# A minibinder against a Rhizobium STAS domain-containing protein

The binder covers a mostly helical surface of a STAS domain-containing protein from Rhizobium, where nonpolar side chains lie among polar and charged ones. All structures and binding effects described here are computed, not measured.

Target sequence: MDTPKQYYESINLPDSLGIRSVSELYSKFTAEFHERDTIVVNIPESAEADLSFIQLIESSRRQAKADGKTFKLSTPARGSVLKVLERAGFIESFDHEDSKFWLHKGV

Starting binder, 89 residues: GKKTGELEFKAESKSKGYLKEFLDTLYDLEDEDDDFDIEYENLTKTGDTYMLEVEIYMGESDADIISVLISLFKKMFGFVEVSFYKEEQ

The two are predicted to dock like this:
């Protein structure tokens, strides 16, 4: 029986994370979850996001939970992603699990 | 040649910022695409919630993008009411 190590591969996202990219990213996430039980997403610090990206991540997070799979961010939300979360009122409404997922608080 | 459509989108949320950020995403599309126009938008407050109403005139190239956005909105955030009218002539 193998001892687990950092056995997962991060999905490295591009710098453009807006509505023009979301459909393609959705397809990529769907394919990865078909192949794996654990998906870790790496959002570049320089990435530019809009609300559609936030919706994609939250939708994927909820789907993974429903399927008994693991979906994580390799780093806490930062840069453009964090600013969108703040402007859209997500931070204000976060419960403990949301803060843990998005902000890595309580880890 | 080009087909056009009119979409009415209505969303309700306790977060005004969420609806404004969604609207900003739509304005970014409008800035980038001459065949995408926000014809009407109205943000109102009722009690503890907000209602965003938007009418969008768009060409075929943007219809799929908007459909994906609305689908993600509906699937992910439990409370969304979407009414939409396709291609009235």
């Amino acid at each position: 029986m193998d001892t687990p190590k950092q056995y997962y591969e991060s999905i490295n996202l591009p710098d453009s994370l807006g509505i023009r990219s979301v459909s393609e990213l959705y397809s990529k996430f769907t394919a990865e979850f078909h192949e794996r039980d654990t998906i870790v997403v790496n959002i570049p610090e320089s990435a530019e996001a809009d609300l559609s990206f936030i919706q994609l991540i939250e939708s994927s997070r909820r789907q993974a939970k429903a399927d008994g799979k693991t979906f994580k961010l390799s780093t806490p939300a930062r840069g453009s992603v964090l600013k969108v979360l703040e402007r859209a009122g997500f931070i204000e409404s976060f419960d403990h699990e949301d803060s843990k997922f998005w902000l890595h608080k309580g880890v | 040649g080009k087909k056009t459509g009119e979409l009415e989108f209505k969303a309700e949320s306790k977060s005004k910022g969420y609806l404004k950020e969604f609207l900003d995403t739509l304005y970014d599309l409008e800035d980038e695409d001459d065949d995408f126009d926000i014809e009407y938008e109205n943000l109102t407050k009722t009690g503890d919630t907000y209602m965003l109403e938007v009418e969008i005139y768009m060409g075929e190239s943007d219809a799929d993008i908007i459909s994906v956005l609305i689908s993600l909105f509906k699937k992910m955030f439990g409370f969304v009411e979407v009414s939409f009218y396709k291609e009235e002539q």

The covered surface includes target Ile19 to Tyr26, Asp50 to Arg62, and Val84 to Phe90. Binder helix 1 faces it with Tyr18, Glu21, Phe22, Thr25 and Leu29, and helix 2 with Asp62, Ile65, Leu69, Leu72, Met76 and Phe77. Each round mutates the template, the best binder so far.

## The two binder helices

In round 1, the binder with p.Glu21Lys + p.Met76Tyr is a much weaker predicted hit than the template. Binder Glu21 forms a salt bridge with target Arg87, and Met76 lies against target Gln55, Glu58 and Arg62. Lysine could repel Arg87 and tyrosine could crowd its site, but the variant cannot be placed reliably, so neither cause is established.

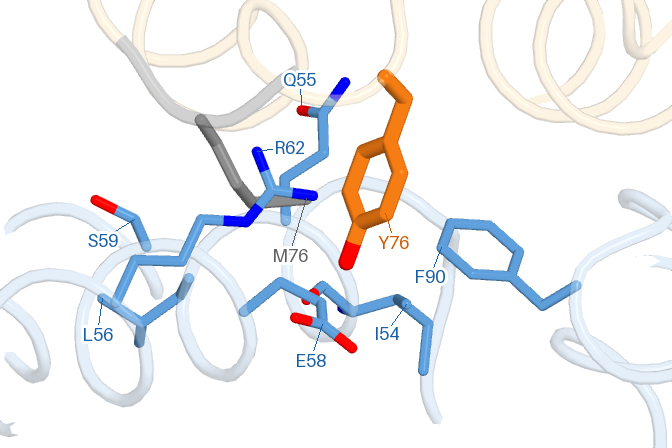
p.Met76Tyr overlaid on the template's pose near target Gln55, Glu58 and Arg62, with the old side chain gray, the new one orange and target residues blue. Throughout, dashed lines are the polar contacts of just the one model drawn; a bond that most other predictions lack is treated as absent in the text.

With p.Ser15Gln + p.Tyr18Phe + p.Phe77Leu in round 2, the binder is predicted to bind worse. In the template, Ser15 hydrogen-bonds to the backbone of target Ala88, Tyr18 hydrogen-bonds to target Gln55, and Phe77 rests on target Phe90. The mutations could disturb all of these, though the variant's pose is uncertain.

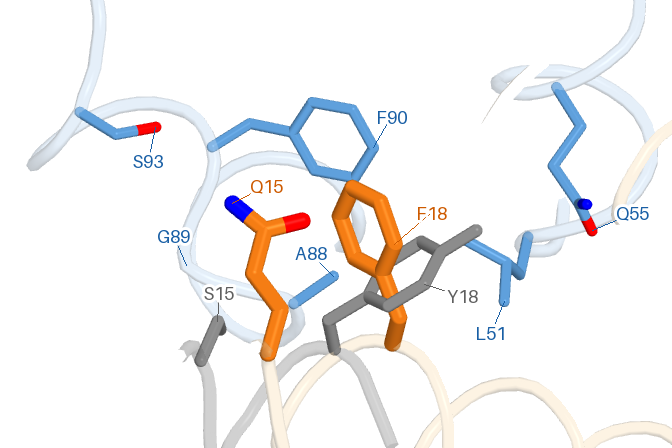
p.Tyr18Phe and p.Ser15Gln near target Leu51, Gln55, Ala88 and Phe90.

When round 3 introduces p.Ile65Asp, predicted binding holds steady. Binder Ile65 touches target Ile19, whereas aspartate finds no stable partner, so that nonpolar contact appears dispensable. The template keeps isoleucine.

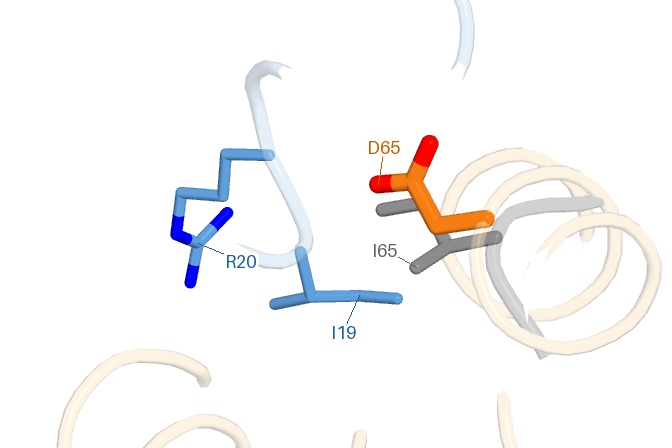
p.Ile65Asp near target Ile19 and Arg20.

Round 4, p.Glu21Lys + p.Val68Ala + p.Phe77Val, is likely a large setback for predicted binding. Lysine again replaces the partner of target Arg87, while smaller side chains take over where the binder grazes target Ser23 and covers Phe90. No dependable pose emerges. Both lysine variants fare badly, but neither isolates it.

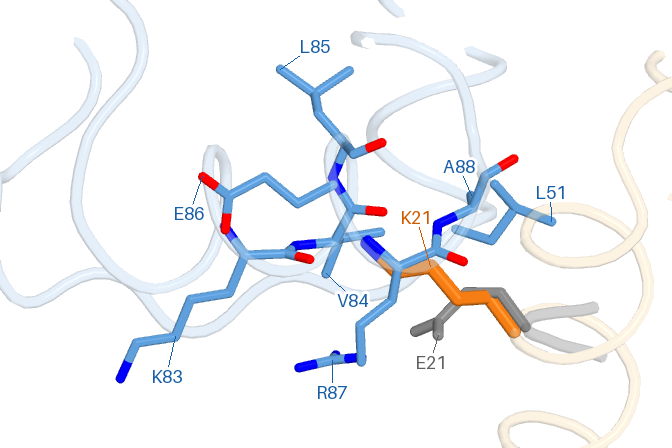
p.Glu21Lys overlaid on the template's pose near target Leu51, Val84, Arg87 and Ala88.

The binder with p.Phe73Arg, in round 5, is a predicted hit comparable to the template. Both side chains only brush target Gln55, suggesting that this helix 2 position contributes little in the present pose. The mutation is not retained.

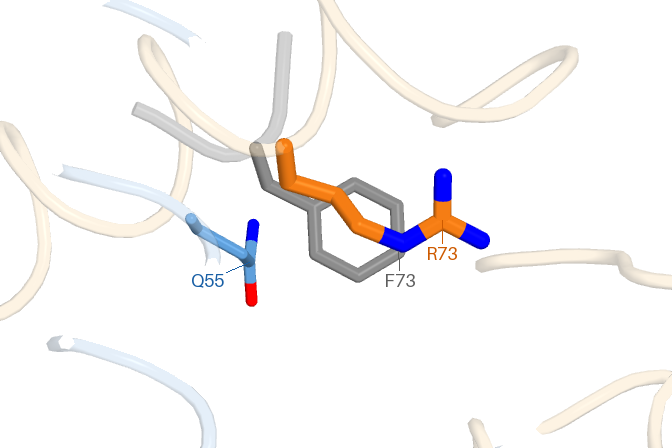
p.Phe73Arg beside target Gln55.

## Helix 1 and the surface around target Arg87

With p.Asp24Arg in round 6, the binder is expected to bind better, and it becomes the template. Binder Asp24 has no persistent target contact, and the arginine sits near target Arg87. Like charges ordinarily repel, so the contacts do not explain the gain.

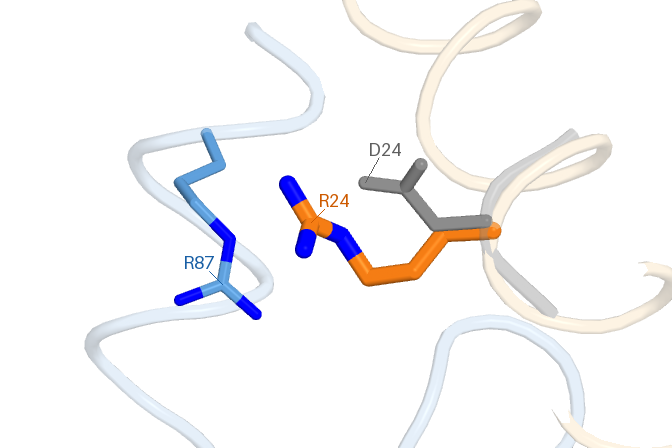
p.Asp24Arg beside target Arg87.

When p.Glu21Asp is introduced in round 7, predicted binding declines. Aspartate preserves the salt bridge to target Arg87 and the packing against Leu51, Arg87 and Ala88, so no lost contact accounts for the result. The shorter side chain may hold its charge too near nonpolar surface, and aspartate generally suits helices less well than glutamate.

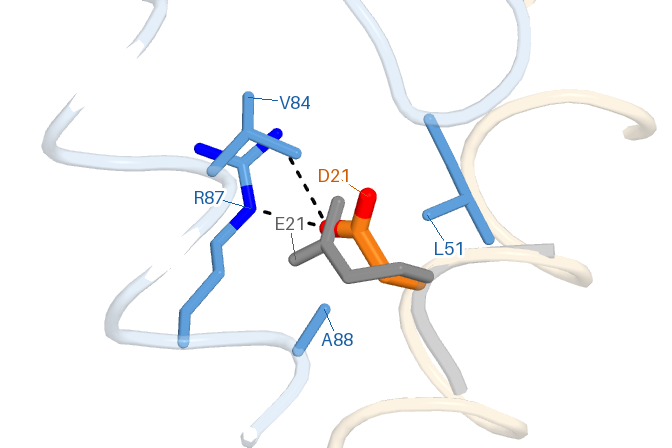
p.Glu21Asp among target Leu51, Val84, Arg87 and Ala88.

In round 8, p.Gly17Arg + p.Thr25Asn + p.Phe73Asp is a major predicted setback. In this template, Gly17 skims target Arg87 and Ala88, Thr25 meets target Ile19 and Asp50, and Phe73 rests against target Gln55. Added bulk at 17 or greater polarity at 25 and 73 could be responsible, but the pose is too uncertain to tell.

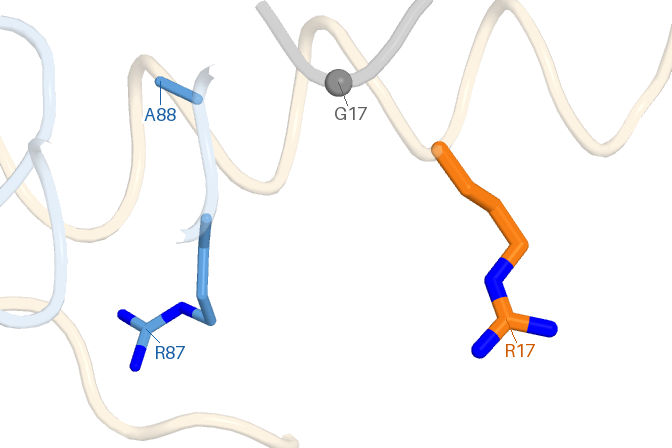
p.Gly17Arg overlaid on the template's pose near target Arg87 and Ala88.

Round 9 gives a binder with p.Ser15His + p.Glu21Gln, a weaker predicted hit. Histidine replaces the serine bonded to the backbone of target Ala88, and glutamine removes the charge paired with target Arg87. The variant has no trustworthy pose, and the two effects cannot be separated.

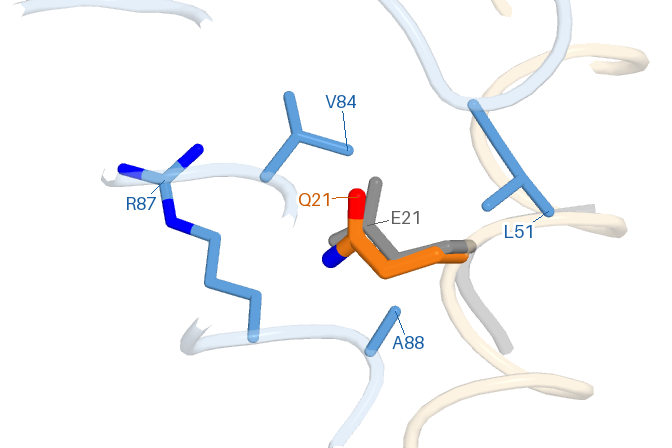
p.Glu21Gln near target Leu51, Val84, Arg87 and Ala88.

With p.Gly17Ser in round 10, the binder is predicted to bind far better and becomes the template. Serine sits against target Ala88, which glycine only skims. It probably fills a small gap and may also steady helix 1, since glycine is unusually flexible. Elsewhere, binder Phe73 reaches target Ser52, while Ser15 loses its hydrogen bond, Leu69 leaves target Ser52 and Met76 leaves target Glu58.

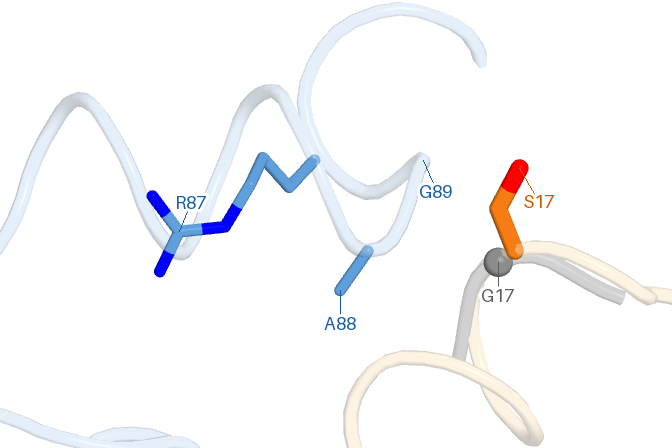
p.Gly17Ser beside target Arg87, Ala88 and Gly89.

## The middle of the interface and its edges

When round 11 introduces p.Tyr18Phe alone, computed binding declines. The ring still lies against target Leu51 and Phe90, but its packing and hydrogen bond with target Gln55 disappear. A backbone hydrogen bond to target Ala88 and a contact between binder Met76 and target Gln55 do not compensate. The tyrosine hydroxyl therefore appears to matter.

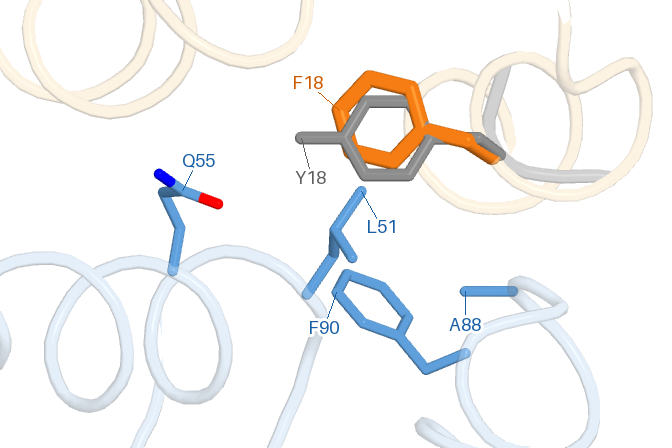
p.Tyr18Phe among target Leu51, Gln55, Ala88 and Phe90.

Round 12, p.Glu32Asp + p.Phe73Met, is likely a setback for modelled binding. Binder residue 32 keeps its salt bridge to target Arg20. Phe73 by now covers target Leu51, Ser52 and Gln55, whereas methionine only grazes Gln55. That lost coverage may outweigh small packing gains nearby, although the mutations are not tested separately.

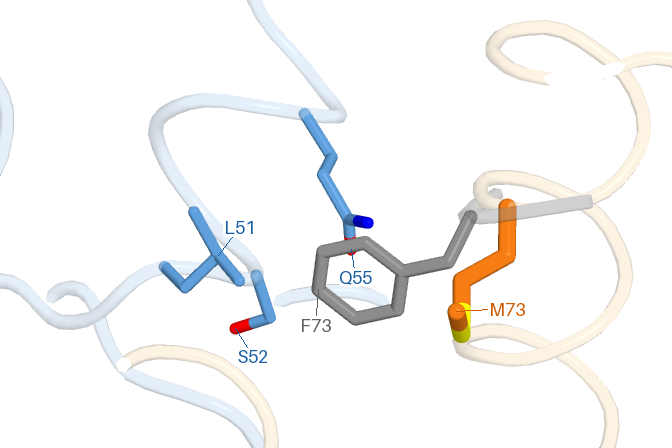
p.Phe73Met near target Leu51, Ser52 and Gln55.

The binder with p.Ser17Asn + p.Ile65Asp, in round 13, is a weaker predicted hit. Asparagine still meets target Ala88, while Asp65 gives up close packing on target Ile19. Binder Asp62 gains a salt bridge to target Arg20, and Phe73 leaves target Ser52. Because p.Ile65Asp is neutral in round 3, the larger asparagine is suspect, but the templates differ.

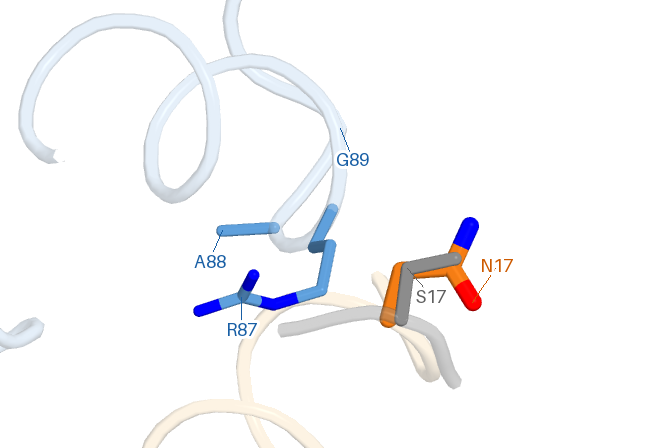
p.Ser17Asn beside target Arg87, Ala88 and Gly89.

With p.Asp62Phe + p.Leu69Phe in round 14, the binder is expected to bind better, and both mutations carry forward. Binder residue 62 makes only glancing contact with target Arg20, before and after. Leu69 reaches only target Ile19, whereas Phe69 also spans Leu51, Ser52 and Gln55, with a backbone hydrogen bond to Gln55.

The new ring takes over surface from binder Phe73. Binder Lys75 also gains a hydrogen bond to target Tyr26, and Thr25 and Met76 add packing. Broader coverage from position 69 is a plausible explanation, though no variant isolates it.

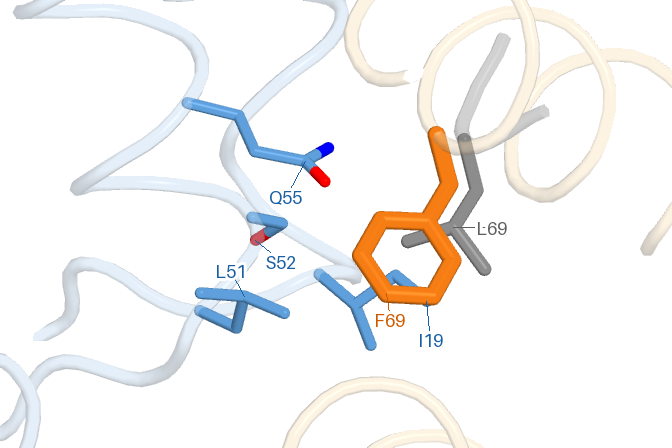
p.Leu69Phe among target Ile19, Leu51, Ser52 and Gln55.

## The surface around target Ile19, Arg20 and Leu51

When p.Asp33Tyr is introduced in round 15, predicted binding holds steady. This binder loop position exchanges a salt bridge with target Arg20 for packing against the same arginine, apparently an even trade. The template keeps aspartate.

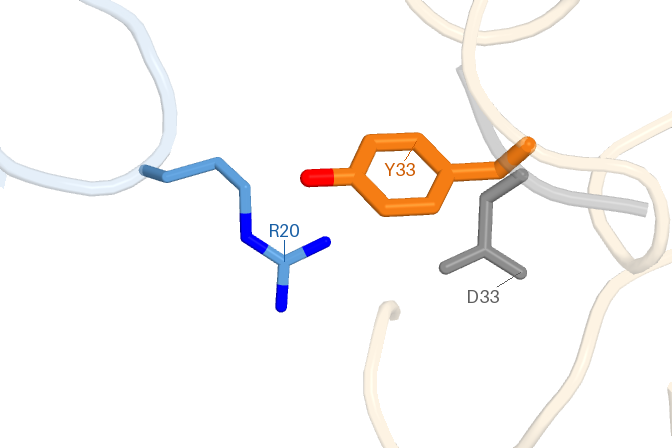
p.Asp33Tyr beside target Arg20.

In round 16, p.Thr25Val is likely a wash for predicted binding and is not retained. Replacing a hydroxyl with a methyl group preserves contact with target Ile19 and Asp50 and adds Leu51. Binder Phe69 loses its own contact with target Leu51, which may cancel the benefit.

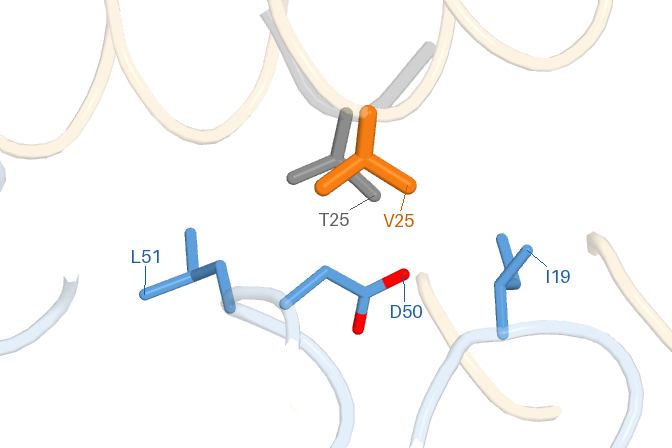
p.Thr25Val near target Ile19, Asp50 and Leu51.

Round 17 gives a binder with p.Glu21Val + p.Thr25Val + p.Ile65Asp, a stronger predicted hit that becomes the template. Val21 gives up the salt bridge to target Arg87 and contact with Val84, but stays against Leu51, Arg87 and Ala88. Val25 again adds target Leu51. Asp65 now keeps contact with target Ile19, forms a salt bridge with Arg20 and hydrogen-bonds to the Ser23 backbone.

Binder Phe22, Phe62 and Val68 gain packing, while Ser17 loses its contact with target Ala88. Nonpolar cover around target Leu51 may work together with the new charge pair. The mutations at 25 and 65 are each neutral alone on earlier templates, but p.Glu21Val is never tested alone, so the gain belongs to the combination.

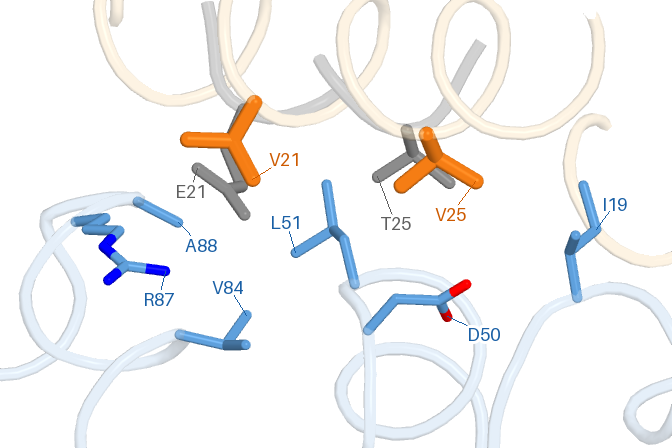
p.Glu21Val and p.Thr25Val along target Ile19, Asp50, Leu51, Arg87 and Ala88.

## The binder's sheet, a loop and the end of helix 2

With p.Ile56Leu in round 18, the binder is predicted to bind about the same. Neither side chain on this binder strand has a lasting target contact, consistent with the lack of effect. Isoleucine stays.

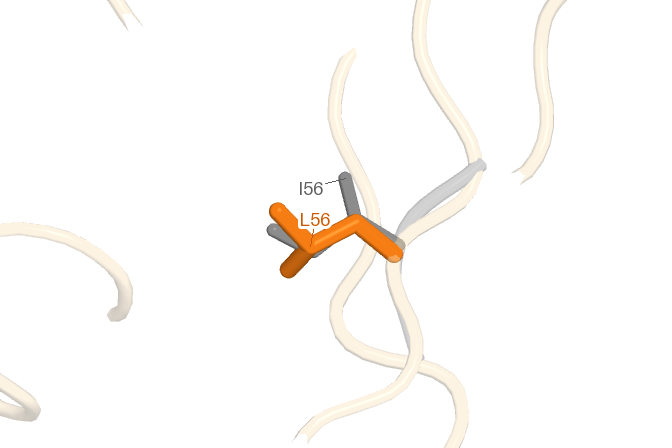
p.Ile56Leu, with no target residue near enough to be drawn.

When round 19 introduces p.Ser15His + p.Met76Glu, predicted binding declines sharply. Histidine trades a faint contact with target Ala88 for a hydrogen bond to Ser93. Met76 lies against target Gln55, Glu58 and Phe90; glutamate keeps Gln55 and pairs with Arg62, but leaves Phe90 and brings negative charge close to Glu58. Binder Val25 and Asp65 also lose contact with target Ile19. Repulsion and lost packing plausibly contribute, though His15, present in round 9 too, may share the cost.

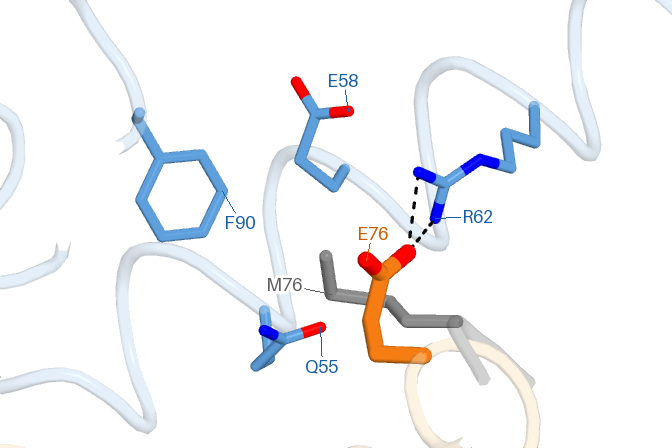
p.Met76Glu among target Gln55, Glu58, Arg62 and Phe90.

## What the target surface favors

The best binder comes from round 17 and carries p.Gly17Ser + p.Glu21Val + p.Asp24Arg + p.Thr25Val + p.Asp62Phe + p.Ile65Asp + p.Leu69Phe. It is predicted to bind far better than the starting design, with a confidently modelled interface.

Its sequence is: GKKTGELEFKAESKSKSYLKVFLRVLYDLEDEDDDFDIEYENLTKTGDTYMLEVEIYMGESFADDISVFISLFKKMFGFVEVSFYKEEQ

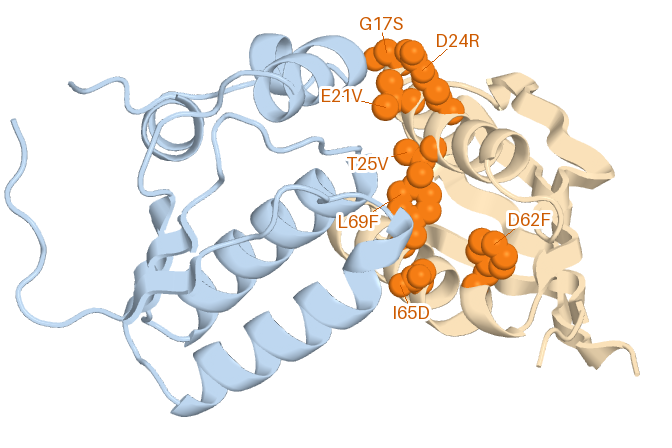
The whole final complex, with the target pale blue, the binder pale orange and side chains that differ from the start as orange spheres.

The predictions favor nonpolar cover over target Ile19 and Leu51, supplied by binder Val21, Phe22, Val25, Leu29 and Phe69, with Leu72 and Met76 extending the packing along target Gln55. The clearest individual preferences are tyrosine at binder position 18, whose hydroxyl appears to engage target Gln55, and a small serine at 17. Arginine at 24 is also favored, for reasons the contacts leave open.

At the rim, binder Asp65 pairs with target Arg20 and Lys75 bonds to target Tyr26, although aspartate at 65 accompanies a gain only alongside the two valines. Salt bridges alone are a poor guide, since the best binder does without the one to target Arg87.

The predictions argue against phenylalanine at binder position 18 and aspartate at 21. On the weaker evidence of combined mutations, they also disfavor lysine or glutamine at 21, larger residues at 15 and 17, smaller ones at 77, and tyrosine or glutamate at 76.